# Reshaping a minibinder against MarR

The starting design is a 63-residue minibinder with three helices. Its target is MarR, a DNA-binding transcriptional repressor from Pseudomonadota.

Target sequence: MAPLGLKNTQYSLLSHVVRLGPIRPGDLARHMRLDASTLTRNLQPLLVQGWVALGPGDDARSRLVEATESGQAKRAEAQRAWKQAQLALNARLGPAQVVALHALIDDCLARLDDAEEDDSDA

Starting design: SNAFPRSLAFSFLVYFNAAKSPSEKREVFEDYEEEVSDLVKSPKQKFVLVSLARIVLERALAR

The predicted pose of the binder on its target:
Amino acid sequence: MAPLGLKNTQYSLLSHVVRLGPIRPGDLARHMRLDASTLTRNLQPLLVQGWVALGPGDDARSRLVEATESGQAKRAEAQRAWKQAQLALNARLGPAQVVALHALIDDCLARLDDAEEDDSDA
Amino acid sequence: SNAFPRSLAFSFLVYFNAAKSPSEKREVFEDYEEEVSDLVKSPKQKFVLVSLARIVLERALAR
């Protein structure tokens, strides 16, 4: 069971649907920088739970995803739980350690990040 | 470009700290590993994110 009632991917996806919907799944995937197959897979649990729904779009080939009333309520609940959990972690670590942790993670990622380097120095 | 992978790592810690039992902590790690696989394209960034989280998990479970 997810400790906050939603996995992070579910919370993020549901939040995007609440903010951007009604929206075509392809456009939603683009906003989230996900490929279409990943977006479709991630939508399934939300559809099963009734938090999002697929409805007709502007033409016969398009479908629009939107958050249901239940999905909007679930997202609001999850947002409050997330905020409390974040405060709890920050309190346990203390502000100096939170800053140091972010910096260490950034440094590790930068040292190993091949996506940011211009390979022209070869 | 580091803001997004860093936010994933920090989110892992938020969920990991909220988990109350060893089995919940393992589930949090497994969910995170899948999330990184889906969202992070750089193999090196994937390795860093998962390896750091695995160390956290292993040390927590060794206690």
């Amino acid at each position: 069971m997810a400790p906050l009632g939603l996995k992070n991917t579910q919370y993020s996806l549901l939040s995007h649907v609440v903010r951007l919907g009604p929206i075509r799944p392809g456009d939603l995937a683009r906003h989230m920088r996900l490929d279409a197959s990943t977006l479709t897979r991630n939508l399934q649990p939300l559809l099963v739970q009734g938090w999002v729904a697929l409805g007709p779009g502007d033409d016969a080939r398009s479908r629009l995803v939107e958050a249901t009333e239940s999905g909007q309520a679930k997202r609001a609940e999850a947002q409050r739980a997330w905020k409390q959990a974040q405060l709890a972690l920050n309190a346990r670590l203390g502000p100096a350690q939170v800053v140091a942790l972010h910096a260490l993670i950034d440094d590790c990622l930068a040292r190993l990040d091949d996506a940011e380097e211009d390979d022209s120095d070869a | 470009s580091n803001a997004f992978p860093r936010s994933l790592a920090f989110s892992f810690l938020v969920y990991f700290n909220a988990a109350k039992s060893p089995s919940e902590k393992r589930e949090v790690f497994e969910d995170y590993e899948e999330e990184v696989s889906d969202l992070v394209k750089s193999p090196k960034q994937k390795f860093v994110l998962v390896s750091l989280a695995r160390i956290v998990l292993e040390r927590a479970l060794a206690r």

The binder's first helix lies along a largely hydrophobic stretch of the target that includes W82, L89, L101 and I105. Its second helix meets target residues K7 to T9 and forms salt bridges with target R41, while its third covers target L109 and L112.

All structures and binding changes here are a computer model's predictions rather than experimental observations. Each design makes a few swaps in the binder and is compared with the incumbent, the best design so far.

## 1. What follows from R to E at position 6, L to F at 8 and S to D at 11?

Prediction: Binding is expected to be weaker. In the first helix, R6 forms a salt bridge with target D106. E6 instead puts two negative charges close together, a plausible cause of the loss. D11 trades contact with target W82 for a hydrogen bond to target N8, and F8 finds no lasting partner. The starting design stays.

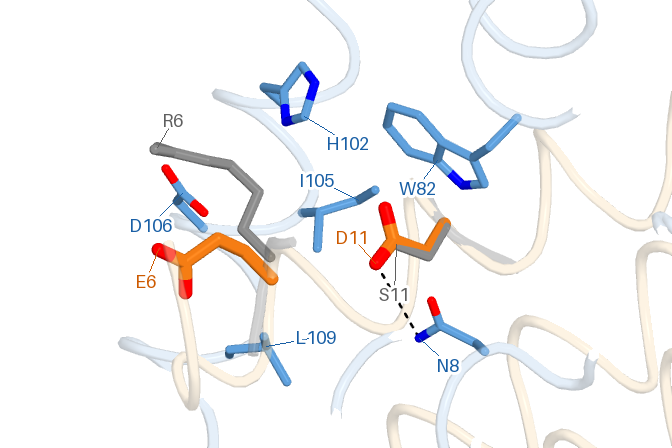
R to E at 6 and S to D at 11 near target N8, W82 and D106, with old side chains gray, new ones orange and target residues blue. These views use one predicted model apiece and draw its polar contacts as dashes; the text goes by what most predictions agree on, which may be fewer bonds.

## 2. How about A to V at position 19, E to V at 27 and E to Y at 35?

Prediction: These swaps are expected to hurt. Y35, in the second helix, keeps contact with target N8 and T9 and reaches S12, but loses the glutamate's hydrogen bond to N8. That bond may matter more than extra bulk. V19 settles against target P3, while V27 makes no consistent contact.

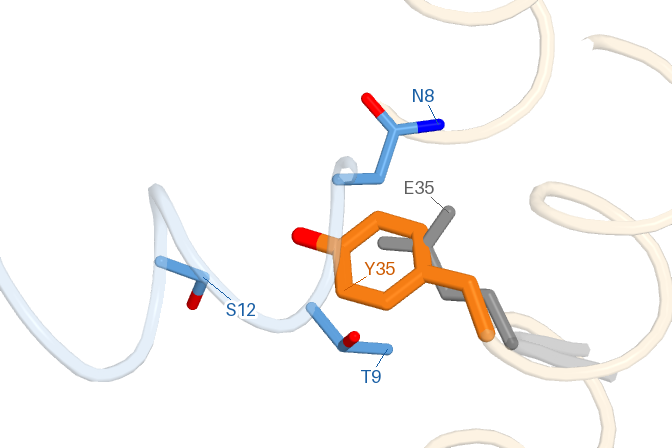
E to Y at 35, with target N8, T9 and S12.

## 3. What if V goes to W at position 14, N to W at 17 and S to W at 42?

Prediction: Modelled binding is much weaker, with no reliable placement of the binder. In the incumbent, V14 nestles among target W82, A85, Q86 and L89, and N17 hydrogen-bonds to target R92. Tryptophan may be too large for those sites. Loop residue S42 only grazes the target.

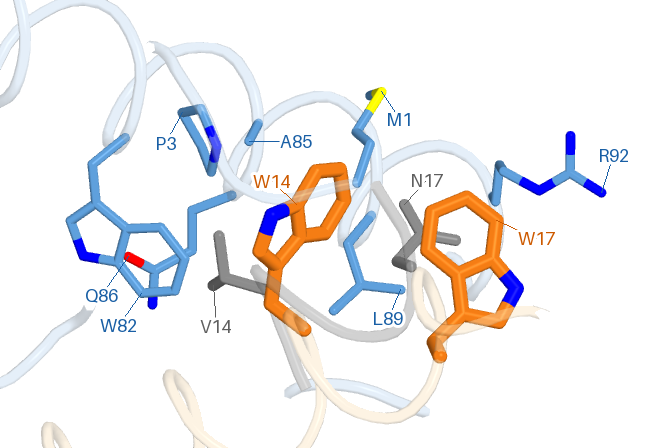
V to W at 14 and N to W at 17, with target W82, A85, Q86, L89 and R92.

## 4. What comes of P to L at position 5, F to M at 10 and V to I at 40?

Prediction: The swaps are expected to help, and this design becomes the incumbent. L5 touches target L109, as the proline does, and leucine generally suits a helix better. Where F10 meets target L89 and H102, M10 meets L101 and H102, and binder L13 takes up contact with L89. Flexible methionine may let this hydrophobic patch fit more comfortably, though no swap is tested alone. Position 40 remains without a regular target partner.

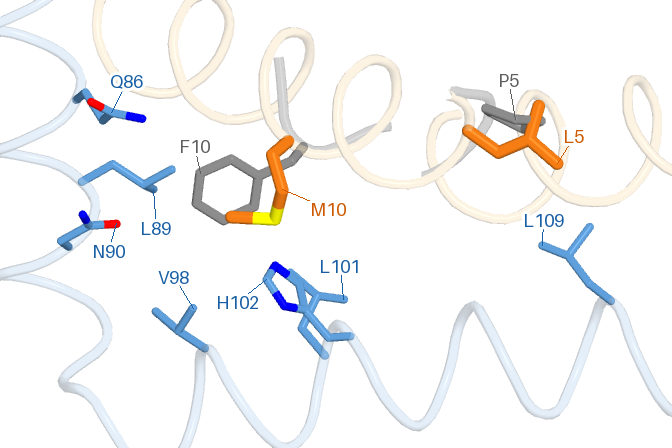
F to M at 10 and P to L at 5, with target L89, L101, H102 and L109.

## 5. What do A to L at position 19 and E to I at 27 do?

Prediction: Predicted binding falls sharply, and the complex cannot be modelled with confidence. Loop residue A19 only brushes target P3, and E27 only brushes target M1. Such light contacts do not explain so large a loss.

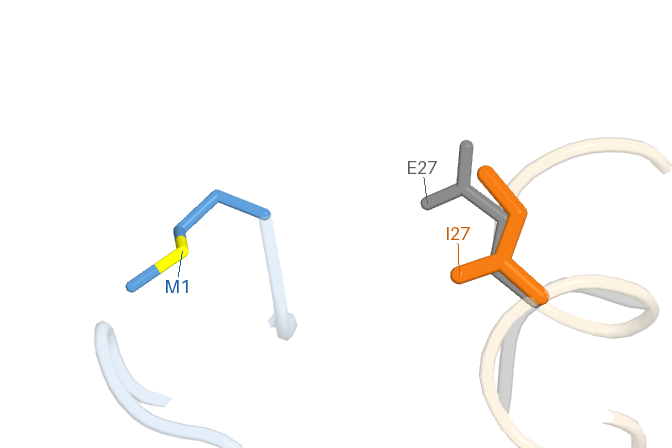
E to I at 27 near target M1, with the variant laid onto the incumbent's pose.

## 6. How does the binder take R to Y at position 6, M to F at 10 and I to A at 55?

Prediction: Binding is expected to be far weaker. Y6 keeps the arginine's contacts with target H102, I105 and D106, replacing the salt bridge with a hydrogen bond. F10 moves from target L101 and H102 toward Q86, L89 and V98, and binder E35 loses its hold on target N8. Neither residue at 55 engages the target, though alanine could weaken the binder's own packing.

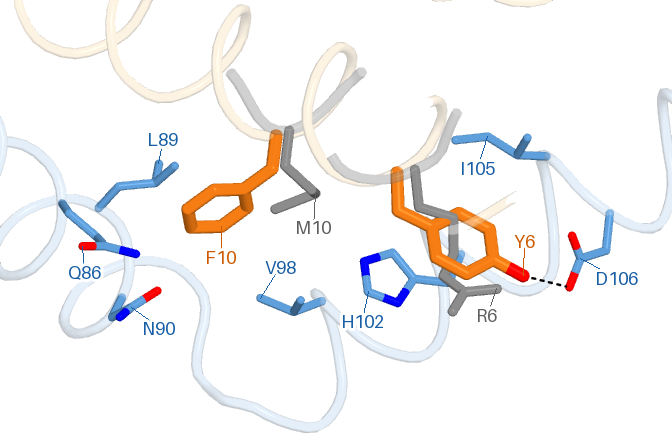
R to Y at 6 and M to F at 10, with target Q86, L89, V98, H102, I105 and D106.

## 7. What about D to Q at position 31, K to D at 44 and L to Y at 52?

Prediction: This combination is expected to hurt badly. Neutral Q31 gives up the aspartate's salt bridge with target K7. D44 still touches target L112 but brings negative charge near the target's acidic tail, which may be unfavorable. Y52 loses the leucine's faint contact with target I105. The whole binder shifts, breaking its links to target N8 through E35 and to target R41 through E34.

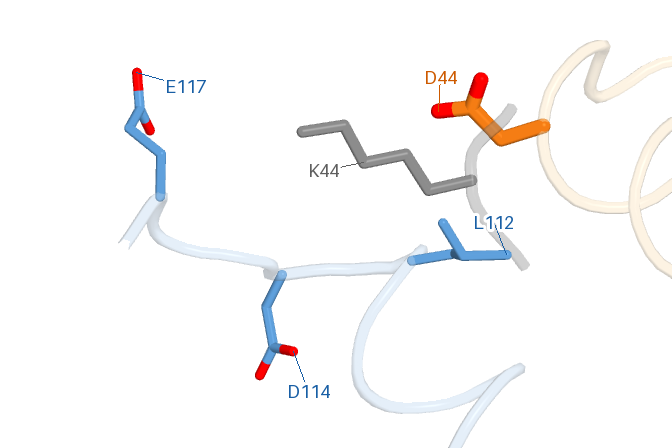
K to D at 44, with target L112, D114 and E117.

## 8. What happens with F to A at position 4, D to E at 31 and D to N at 38?

Prediction: The modelled interaction weakens. E31 preserves the salt bridge with target K7, but uncharged N38 loses the one with target R41, and binder E34 lets go of R41 too. A4 largely gives up the phenylalanine's contact with target R33. Lost charge pairing and lost surface could both contribute.

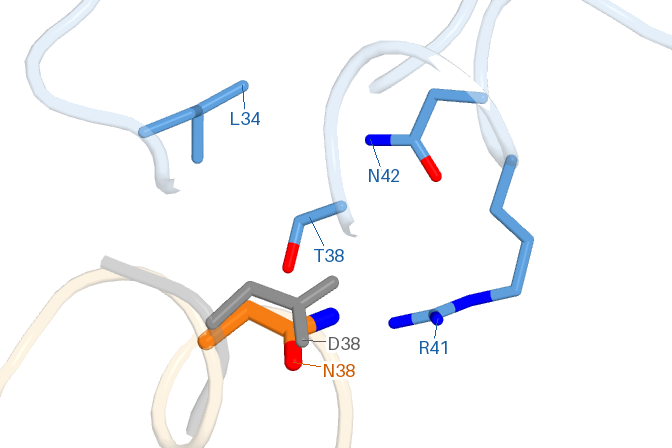
D to N at 38, with target L34, T38, R41 and N42.

## 9. Where do M to S at position 10, A to P at 18 and P to R at 43 lead?

Prediction: Expected binding drops steeply, and no dependable arrangement emerges. Small, polar serine probably cannot replace methionine against target L101 and H102, and proline at 18 may distort the end of the first helix. P43 has no stable target contact to lose.

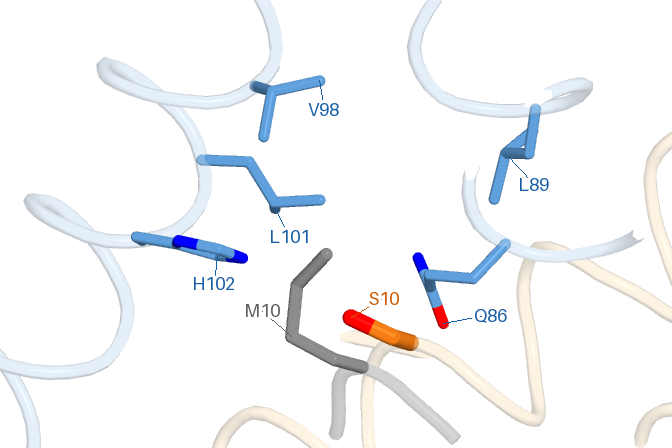
M to S at 10, with target L89, V98, L101 and H102.

## 10. What results from R to Y at position 6 and L to K at 39?

Prediction: Predicted binding is much stronger, making this the new incumbent. Y6 lies against target H102 and I105 and hydrogen-bonds to D106, offering a broad ring and a polar tip where arginine offers a salt bridge. K39, in the second helix, keeps the leucine's contact with target L34. Nearby, binder K41 gains a salt bridge with target D35, while binder M10 shifts to target V98 and L5 leaves target L109.

Y6 also appears in design 6, so it does not guarantee a gain. Either that design's other swaps mask its benefit, or K39 matters here, or both.

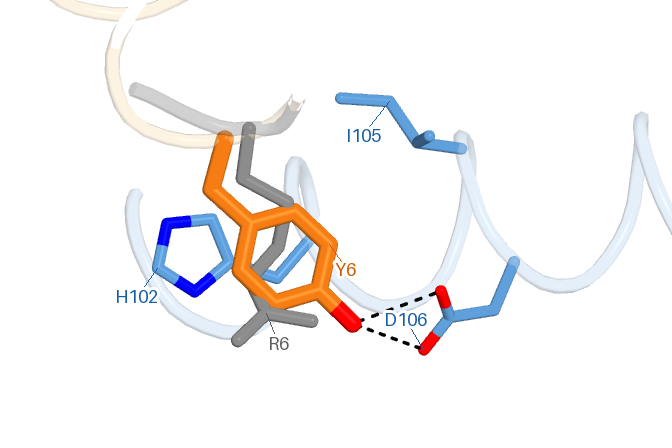
R to Y at 6, with target H102, I105 and D106.

## 11. How do A to L at position 19 and D to Q at 31 play out?

Prediction: The pair is expected to hurt greatly, leaving the binder's placement uncertain. Q31 removes a negative charge beside target K7, and L19 adds bulk to the loop near target P3. Each also appears in an earlier design with a large predicted loss, so either could be responsible.

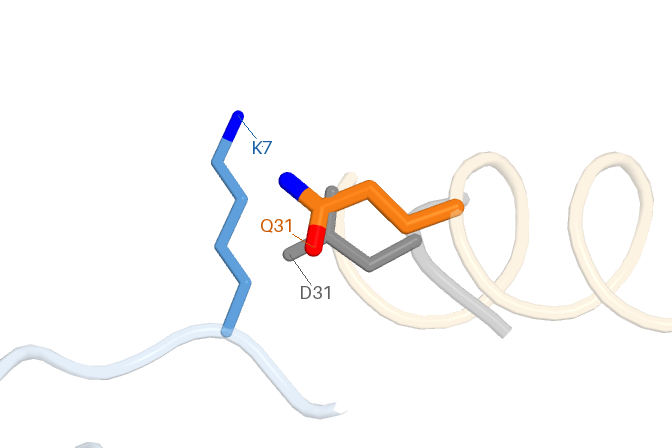
D to Q at 31, with target K7.

## 12. What if D goes to S at position 31, E to K at 35 and K to E at 41?

Prediction: Binding comes out far weaker in the model. S31 loses contact with target K7, K35 loses the hydrogen bond to target N8, and E41 loses the salt bridge with target D35. The old charges seem better matched to this polar surface. Farther away, binder N17 no longer bonds to target R92.

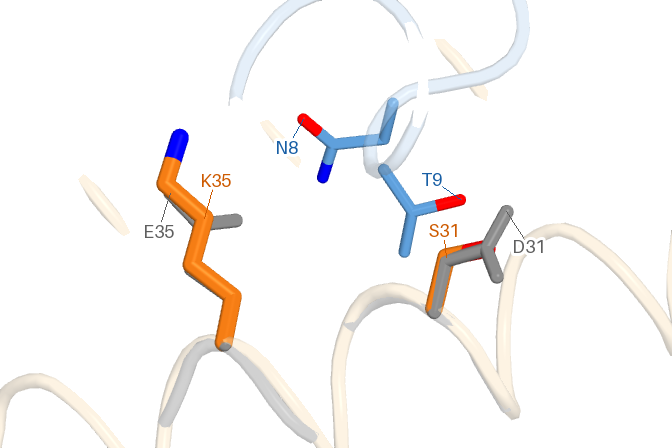
E to K at 35 and D to S at 31 near target N8 and T9, with the old binder laid onto the new pose.

## 13. What is the effect of M to L at position 10 and E to D at 34?

Prediction: Both swaps are conservative, yet predicted binding is weaker. L10 keeps contact with target V98 and adds L101, while the shorter D34 loses faint contacts with target K7 and R41. The salt bridge between binder K41 and target D35 also disappears. The contacts do not single out a cause.

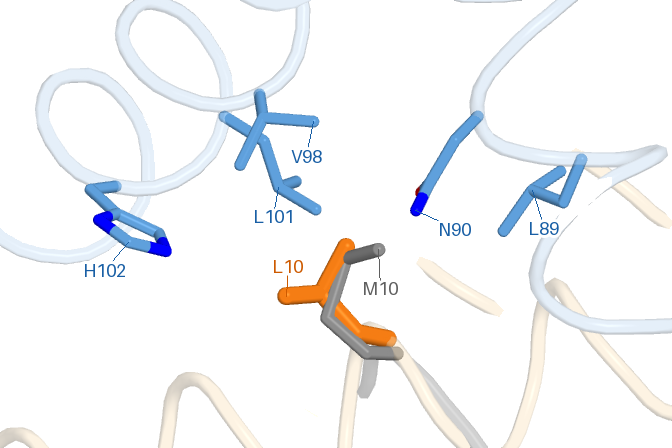
M to L at 10, with target L89, V98, L101 and H102.

## 14. How about Y to R at position 15, D to N at 31 and F to W at 47?

Prediction: A large loss of binding is expected, with no trustworthy model of the complex. Y15 fits among target L4, K7, N8 and W82. Arginine there would bring positive charge near K7 just as N31 removes a negative one. In the third helix, tryptophan may crowd the spot where F47 meets target L112.

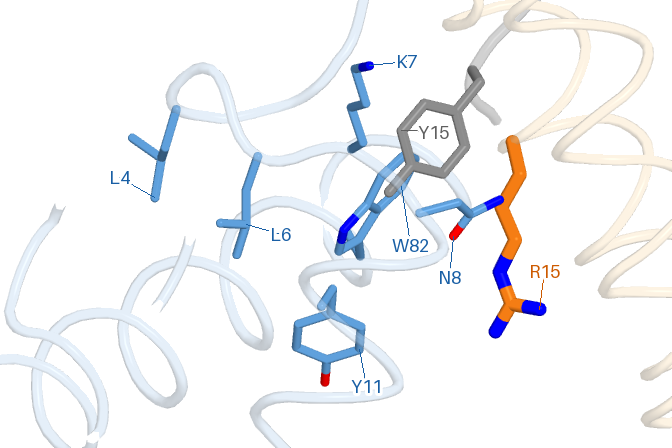
Y to R at 15, with target L4, K7, N8 and W82.

## 15. What follows from A to V at position 9, K to L at 44 and V to A at 48?

Prediction: These swaps are expected to hurt considerably. L44 cannot keep the lysine's salt bridge with target D113. V48 rests against target I105, C108 and L109, whereas A48 merely skims L112, probably leaving a hydrophobic gap. V9 gains firmer contact with target I105, but binder N2 and Y6 both lose their hydrogen bonds to target D106.

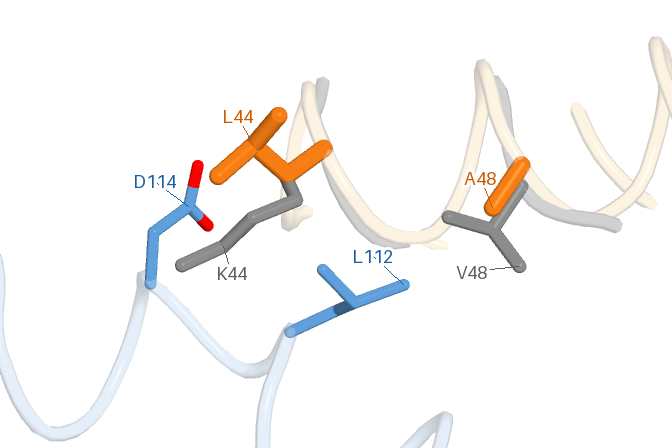
K to L at 44 and V to A at 48 near target L112 and D114, with the old binder laid onto the new pose.

## 16. What comes of N to Y at position 17, D to L at 38 and K to L at 44?

Prediction: Computed binding is much weaker. The leucines stay in contact with the target but forfeit salt bridges, position 38 with target R41 and position 44 with target D113. Binder K41 also parts from target D35. Y17 still hydrogen-bonds to target R92 but leaves L89. New hydrogen bonds around target N8 and T9 apparently do not compensate.

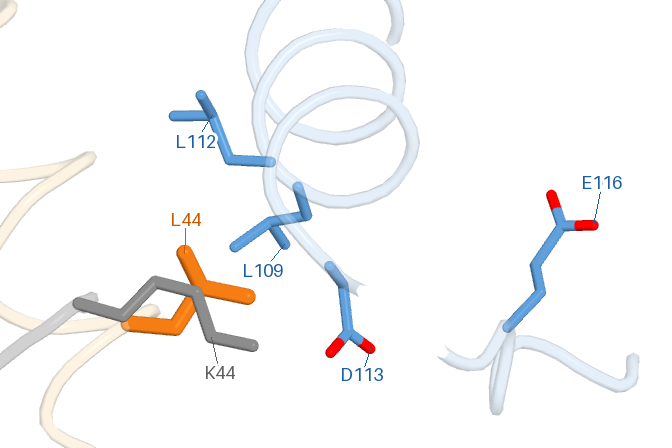
K to L at 44, with target L109, L112, D113 and E116.

## 17. What do M to F at position 10, L to F at 13 and V to I at 48 do?

Prediction: Together they are expected to hurt substantially. F10 moves from target V98 to Q86 and L89, while F13 keeps L89 and adds L101. I48 trades target I105 for L112, and binder L52 loses target L104. Two rings sharing L89 may crowd the interface, though the contacts alone do not establish this.

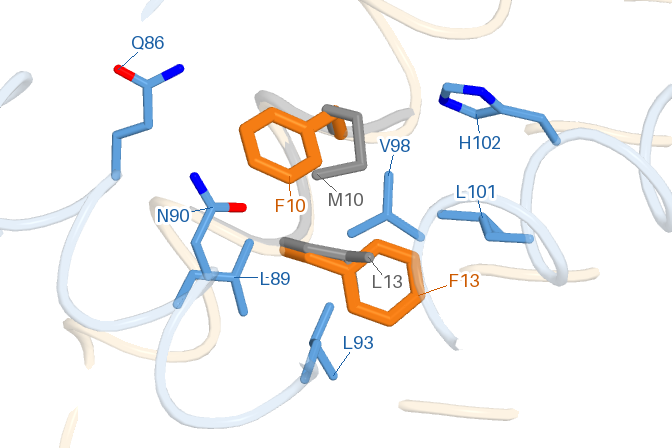
M to F at 10 and L to F at 13, with target Q86, L89, V98 and L101.

## What MarR wants from a binder

Design 10 is the best overall, with a confidently modelled interface and much stronger predicted binding than the start. It carries P to L at 5, F to M at 10 and V to I at 40 from design 4, plus R to Y at 6 and L to K at 39.

Final design: SNAFLYSLAMSFLVYFNAAKSPSEKREVFEDYEEEVSDKIKSPKQKFVLVSLARIVLERALAR

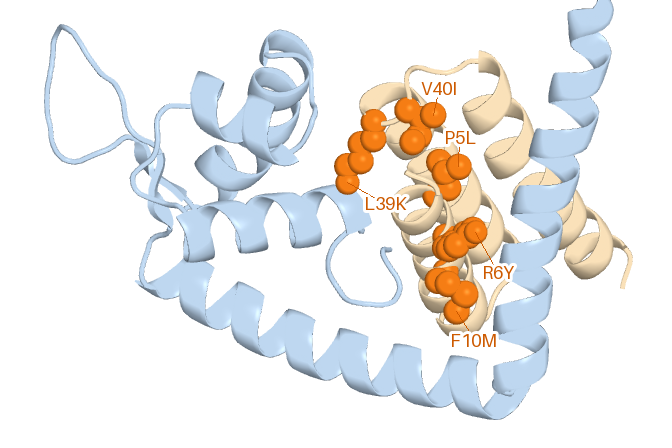
The final complex, with the target pale blue, the binder pale orange and side chains that differ from the start as orange spheres.

Because swaps come in groups, advice about single positions is an inference. On the target's hydrophobic helices, the predictions favor moderately sized nonpolar side chains: binder M10 at target V98, L13 and V14 around L89, and V48 against I105, C108 and L109. Aromatic rings fit at particular sites, with binder Y15 between target L4 and W82, F47 on L112, and Y6, in the company of K39, across H102, I105 and D106.

Around these, the predictions favor matched polar partners. Binder D31, E35 and D38 face target K7, N8 and R41, respectively. Binder K41 and K44 pair with target D35 and D113, and binder N17 bonds to target R92.

They disfavor an acid beside target D106, neutralizing or reversing those paired charges, shrinking binder positions 10 or 48, and adding bulk at 13, 14 or 19.